# Fitting a minibinder to a GYD domain-containing protein

The binder covers a largely helical surface on a GYD domain-containing protein from Trebonia sp. Valine, isoleucine, leucine, alanine and proline form a nonpolar patch there, accompanied by threonine, lysine, arginine and a loop aspartate. The binder, 77 residues long, meets it with its second and third helices.

Target: MSTYLYHLVQTPATLAKLIAAPEDRRQTIEPIYKAVGGSVLGFWYGVGGTDVYVLGDLPDDVVATALATRVTSSGAFSSVTTTKLLTVADMLTALGGSAATAAYRAPGEPA

Starting binder: SKSKEEKKKELKEMMKILLDKPDEEAQAWYKKTAAEIKEEYKDSKDEEGKIEMLSDLINLVIHMIDLVLEKQKRANQ

Co-folded model of the target and the binder:
Amino acid sequence: MSTYLYHLVQTPATLAKLIAAPEDRRQTIEPIYKAVGGSVLGFWYGVGGTDVYVLGDLPDDVVATALATRVTSSGAFSSVTTTKLLTVADMLTALGGSAATAAYRAPGEPA
Amino acid sequence: SKSKEEKKKELKEMMKILLDKPDEEAQAWYKKTAAEIKEEYKDSKDEEGKIEMLSDLINLVIHMIDLVLEKQKRANQ
């Protein structure tokens, strides 16, 4: 289980459809997350209404990518960006590992 | 052991069944099926086995997304 932030940019055509038939997009996507073992943690619009930000938990990078690609394939968004987030605890673990790493081997070097 | 066509057919048939089931049943089935796919390839150590496992998992996830979308479409009719 990992936390992902999606940043989506709605097309003018999508905004026109939503103006004609407004809907609560958080309620629309929550069942989708649940169906693949995730949950929505937050849903926001950027001021101006074009940008959408969805914060949620998903099982892994494959699920997160499958969701992102399915959303992109709909054509409703001109941009879909996926950011995998670390907790503070994750970052502290990573910093401890970096301090313990004795040597970095460049790509293609013998082990 | 199943062919790619057999897996596709079984997945499509299961989606038809789950379309008429509670969301909780579909979620439980997804969790079990994802675990079975990972178990099927647990001893695969080559790139071909990894690619095939990921393909099966992606197809499963996409079908689950489309299941929810179809359920929502029917609820709005």

All structures and binding effects here are computed, not measured, and may be mistaken. Each design mutates the reference, the best binder so far, and is compared with it.

## Design 1: Ile62 to Tyr

Ile62, in binder helix 3, only grazes target Ala66 and Arg70. Against the target, tyrosine makes for a better predicted binder, which becomes the reference. Tyr62 rests against both residues and hydrogen-bonds to target Thr69, while binder Leu54 gains contact with target Val62. A long, hydroxyl-tipped ring seems to suit this partly polar spot.

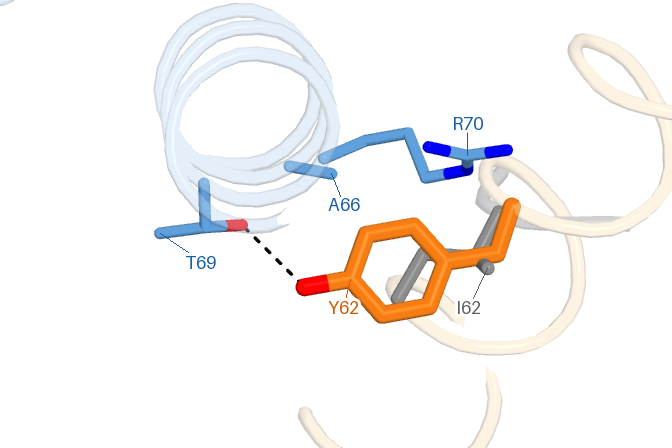
Ile62 to Tyr beside Ala66, Thr69 and Arg70, with the old side chain gray, the new one orange and target residues blue. These views use one predicted model apiece and draw its polar contacts as dashes; the text counts only contacts that most of the models share.

## Design 2: Gln27 to Asp and Lys38 to Arg

In binder helix 2, Gln27 lies against target Lys34, and Lys38 forms a salt bridge with target Asp60. Upon these mutations, the complex is predicted to form far less readily, and the reference stands. No reliable binding arrangement emerges, so neither mutation can be singled out.

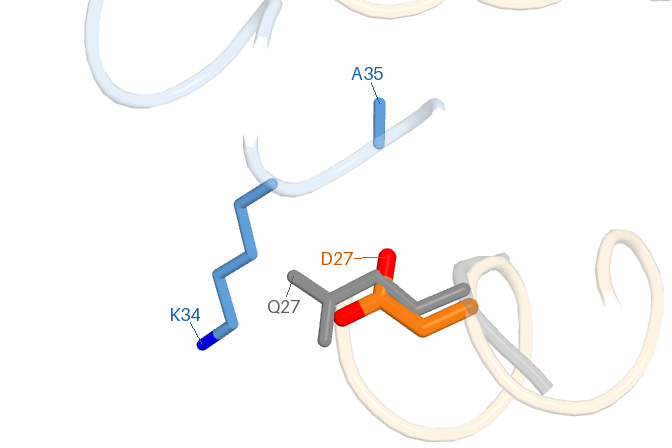
Gln27 to Asp near target Lys34 and Ala35.

## Design 3: Ala34 to Met

Ala34, in binder helix 2, has no consistent target contact. The substitution is roughly neutral for predicted affinity and is not kept. Met34 brushes target Val63, and binder Tyr30 gains a hydrogen bond to the backbone of target Val36, apparently too little to matter here.

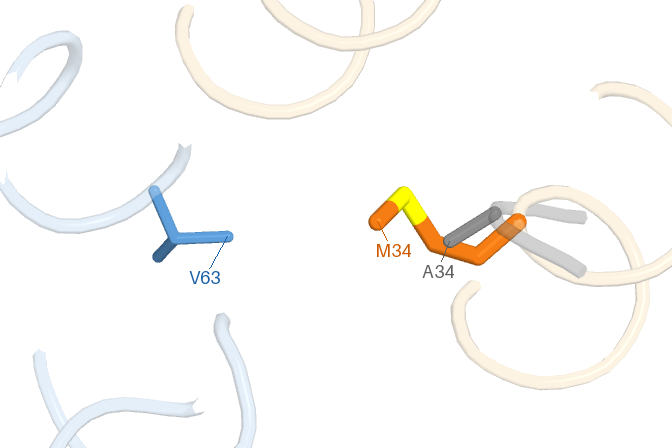
Ala34 to Met near target Val63.

## Design 4: Leu54 to Glu

Consider Leu54, in binder helix 3, which touches target Val62. Glutamate here helps predicted binding and joins the reference. Glu54 keeps that contact, and binder Val61 now reaches target Val36. Its carbon stem may serve the valine while its charge faces water, though the contacts do not clearly explain the gain.

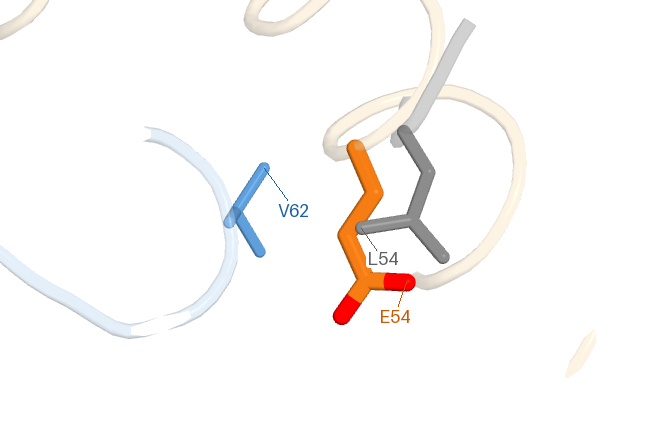
Leu54 to Glu near target Val62.

## Design 5: Gln27 to Glu

Binder Gln27 lies alongside target Lys34. Changing it to glutamate weakens predicted binding, so glutamine stays. Glu27 preserves the contact and even adds a salt bridge to Lys34. The cost of stripping water from the charges may outweigh their attraction.

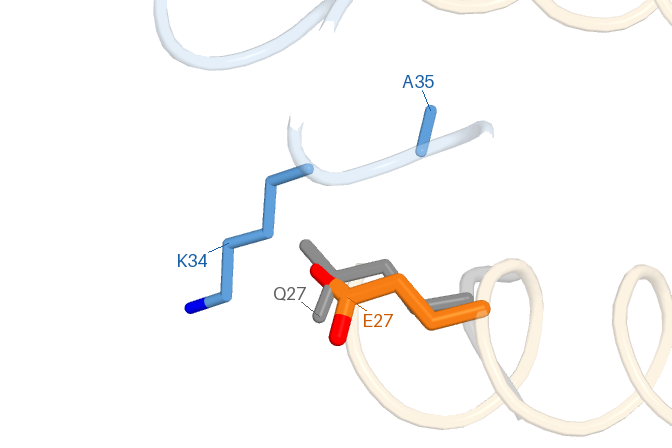
Gln27 to Glu near target Lys34 and Ala35.

## Design 6: Tyr30 to Gln

Tyr30, in binder helix 2, leans on target Val36. Glutamine makes for a much worse predicted binder and is discarded. Gln30 still meets Val36, but binder Gln72 loses its packing against target Thr28. The broad ring probably helps seat the whole binder in a way a flexible amide cannot.

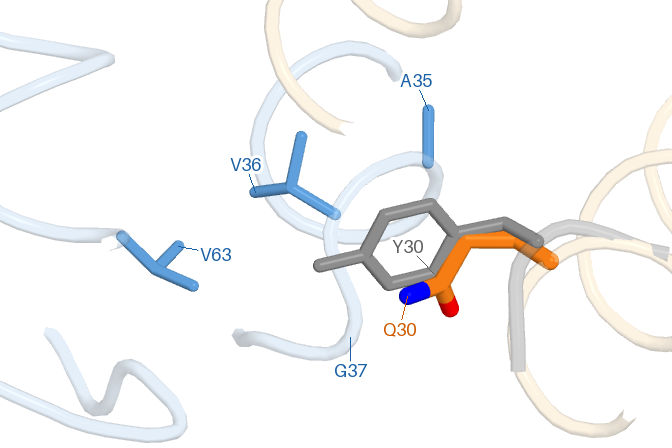
Tyr30 to Gln near target Ala35, Val36, Gly37 and Val63.

## Design 7: Val68 to Tyr

Val68, in binder helix 3, nestles against target Pro31 and Ile32. With tyrosine, the modelled complex forms far less readily, and valine is retained. The binder cannot be placed with confidence, suggesting that the ring is too bulky for this space.

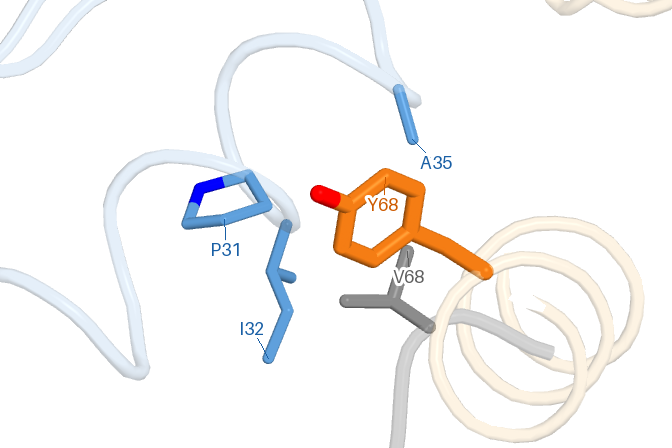
Val68 to Tyr near target Pro31, Ile32 and Ala35.

## Design 8: Leu57 to Ala and Tyr62 to Val

In binder helix 3, Leu57 skims target Val62, while Tyr62 engages target Ala66, Thr69 and Arg70. The double substitution reduces predicted affinity and is dropped. Ala57 still skims the valine, but binder Val62 keeps only a faint contact with Arg70. Losing the tyrosine's packing and hydrogen bond is a plausible cause, although the mutations are not separated.

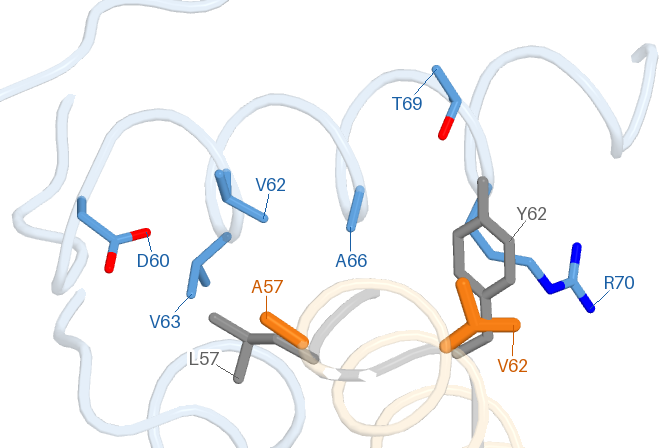
Tyr62 to Val and Leu57 to Ala near target Asp60, Val62, Val63, Ala66, Thr69 and Arg70.

## Design 9: Gln27 to Leu and Ile58 to Thr

Next consider binder Gln27, against target Lys34, and Ile58, in helix 3 against target Val62 and Ala66. Mutating both badly hurts predicted binding, leaving the reference unchanged. No dependable complex is modelled. Leucine removes polarity beside a charge and threonine adds it beside nonpolar residues, so either could be responsible.

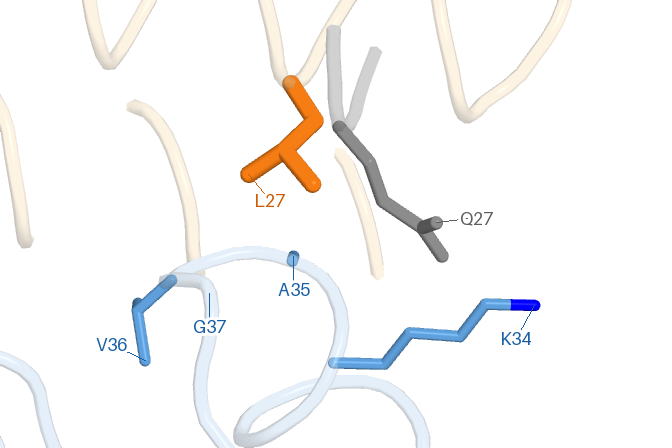
Gln27 to Leu near target Lys34, Ala35, Val36 and Gly37.

## Design 10: Val61 to Asn

Val61, in binder helix 3, sits among target Val36, Val63 and Ala66. Asparagine greatly weakens predicted binding and is rejected. Asn61 meets these residues only loosely, and binder Glu54 loses target Val62. An amide probably gives up water here without finding a hydrogen-bond partner.

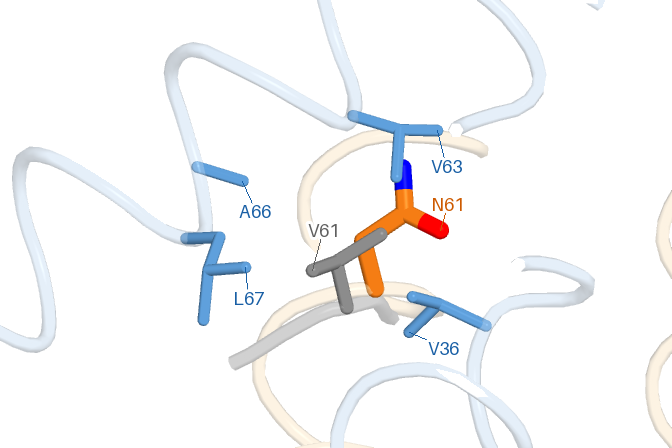
Val61 to Asn near target Val36, Val63, Ala66 and Leu67.

## Design 11: Val68 to Phe

Binder Val68 contacts target Pro31 and Ile32. Phenylalanine makes for a far worse predicted binder, so valine remains. Phe68 keeps Pro31 but trades Ile32 for Ala35, and binder Gln72 loses its hydrogen bond to the backbone of target Thr28. Since tyrosine also fares poorly, ring bulk is a likelier obstacle than the hydroxyl.

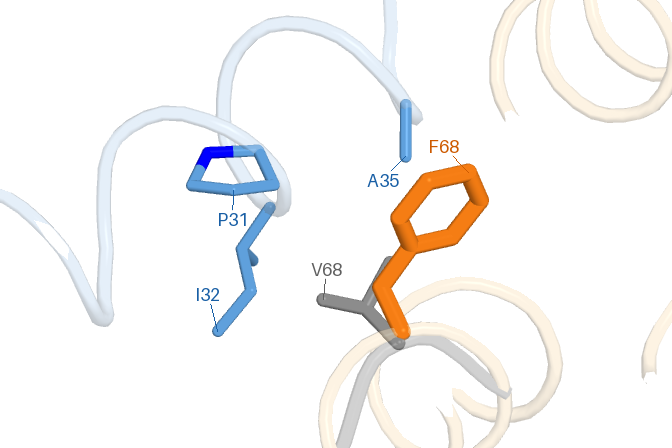
Val68 to Phe near target Pro31, Ile32 and Ala35.

## Design 12: Ala34 to Met and Leu57 to Met

Binder Ala34 lacks a regular partner, and Leu57 just reaches target Val62. Upon both mutations, the complex is expected to form more readily, and this design becomes the reference. Met57 settles against Val62, Met34 brushes target Val63, and binder Tyr30 again hydrogen-bonds to the target Val36 backbone. Met34 alone was about neutral in an earlier reference, which points toward the longer reach of Met57, but the pair may work together.

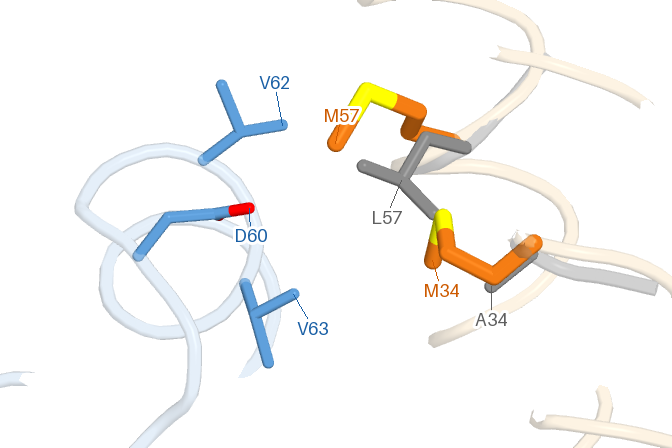
Leu57 to Met and Ala34 to Met near target Asp60, Val62 and Val63.

## Design 13: Ile65 to Leu

Ile65, in binder helix 3, fits against target Ile32, Leu67 and Arg70. The leucine substitution sharply reduces predicted affinity and is not kept. Leu65 has the same partners, but binder Leu69 loses target Ile32. Moving the branch farther from the backbone may disturb the neighboring fit.

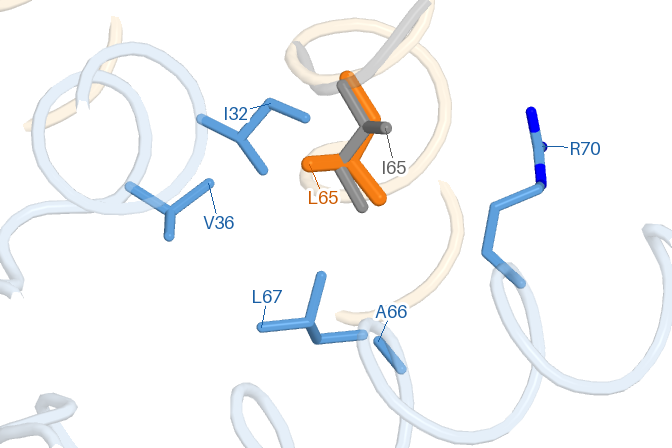
Ile65 to Leu near target Ile32, Val36, Ala66, Leu67 and Arg70.

## Design 14: Ile65 to Val

Now consider valine in place of binder Ile65, amid target Ile32, Leu67 and Arg70. It leaves predicted binding about the same, and the reference keeps isoleucine. Val65 holds Ile32 and Arg70 but loses Leu67. Like isoleucine, valine branches at the beta carbon, so shape seems to matter more than reach.

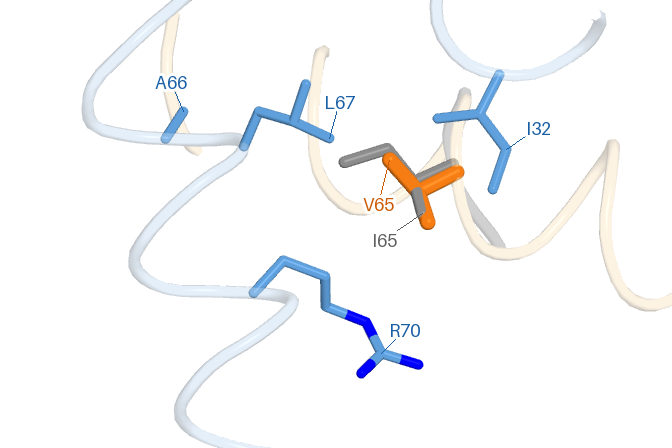
Ile65 to Val near target Ile32, Ala66, Leu67 and Arg70.

## Design 15: Glu54 to Val and Val61 to Tyr

Binder Glu54 touches target Val62, and Val61 touches target Val63 and Ala66. Together the mutations severely weaken predicted binding and are discarded. The binder finds no convincing position. Tyrosine may overfill the space at 61, but losing Glu54 could also contribute.

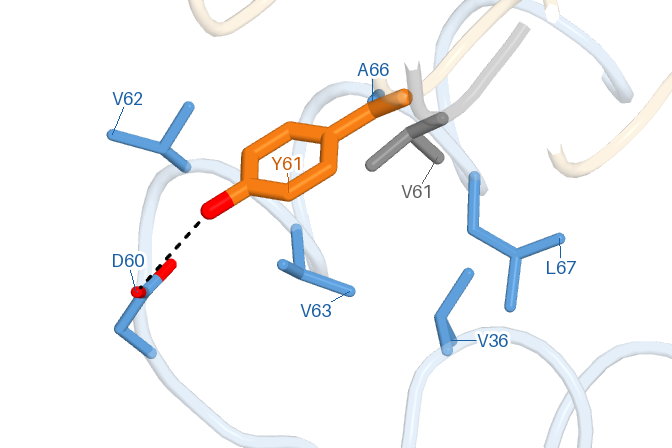
Val61 to Tyr near target Val36, Asp60, Val62, Val63, Ala66 and Leu67.

## Design 16: Asp66 to Tyr

Asp66, in binder helix 3, forms a salt bridge with target Arg70. Tyrosine makes for a worse predicted binder, so aspartate stays. Tyr66 makes no lasting target contact, and the charge pair is probably lost with nothing in return.

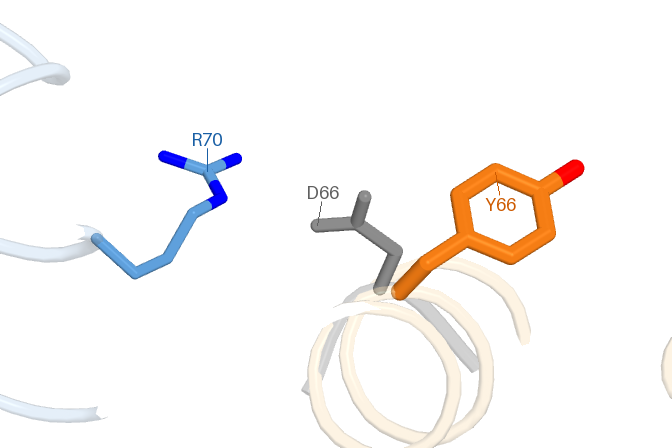
Asp66 to Tyr near target Arg70.

## What the target wants from a binder

The best binder is design 12, carrying Ala34 to Met, Leu54 to Glu, Leu57 to Met and Ile62 to Tyr. It is predicted to bind far better than the starting binder, with a confidently modelled interface.

Final binder: SKSKEEKKKELKEMMKILLDKPDEEAQAWYKKTMAEIKEEYKDSKDEEGKIEMESDMINLVYHMIDLVLEKQKRANQ

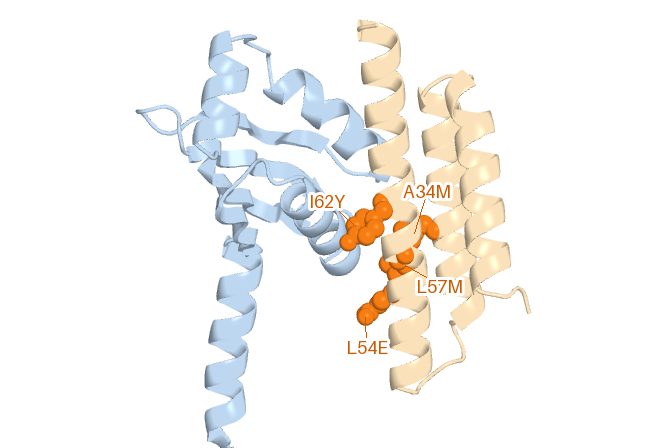
The final complex, with the target pale blue, the binder pale orange and side chains that differ from the start as orange spheres.

The predictions favor compact, beta-branched nonpolar side chains along binder helix 3: valine at 61 and 68, and isoleucine or valine at 65. Binder Ile58, Met64 and Leu69 extend this nonpolar face, although none is tested alone.

Around it, they favor binder Tyr30 against target Val36, Tyr62 reaching target Thr69, and Asp66 paired with target Arg70. Binder Glu54 and Met57 flank target Val62, the methionine supported only together with Met34. Binder Lys38 and Gln72 supply polar links to target Asp60 and the Thr28 backbone, though their individual worth is unknown.

In the binder, the predictions argue against aromatic rings at 68, asparagine at 61, leucine at 65, glutamine at 30 and tyrosine at 66. At 27 they favor neutral glutamine over glutamate, even though glutamate offers a salt bridge.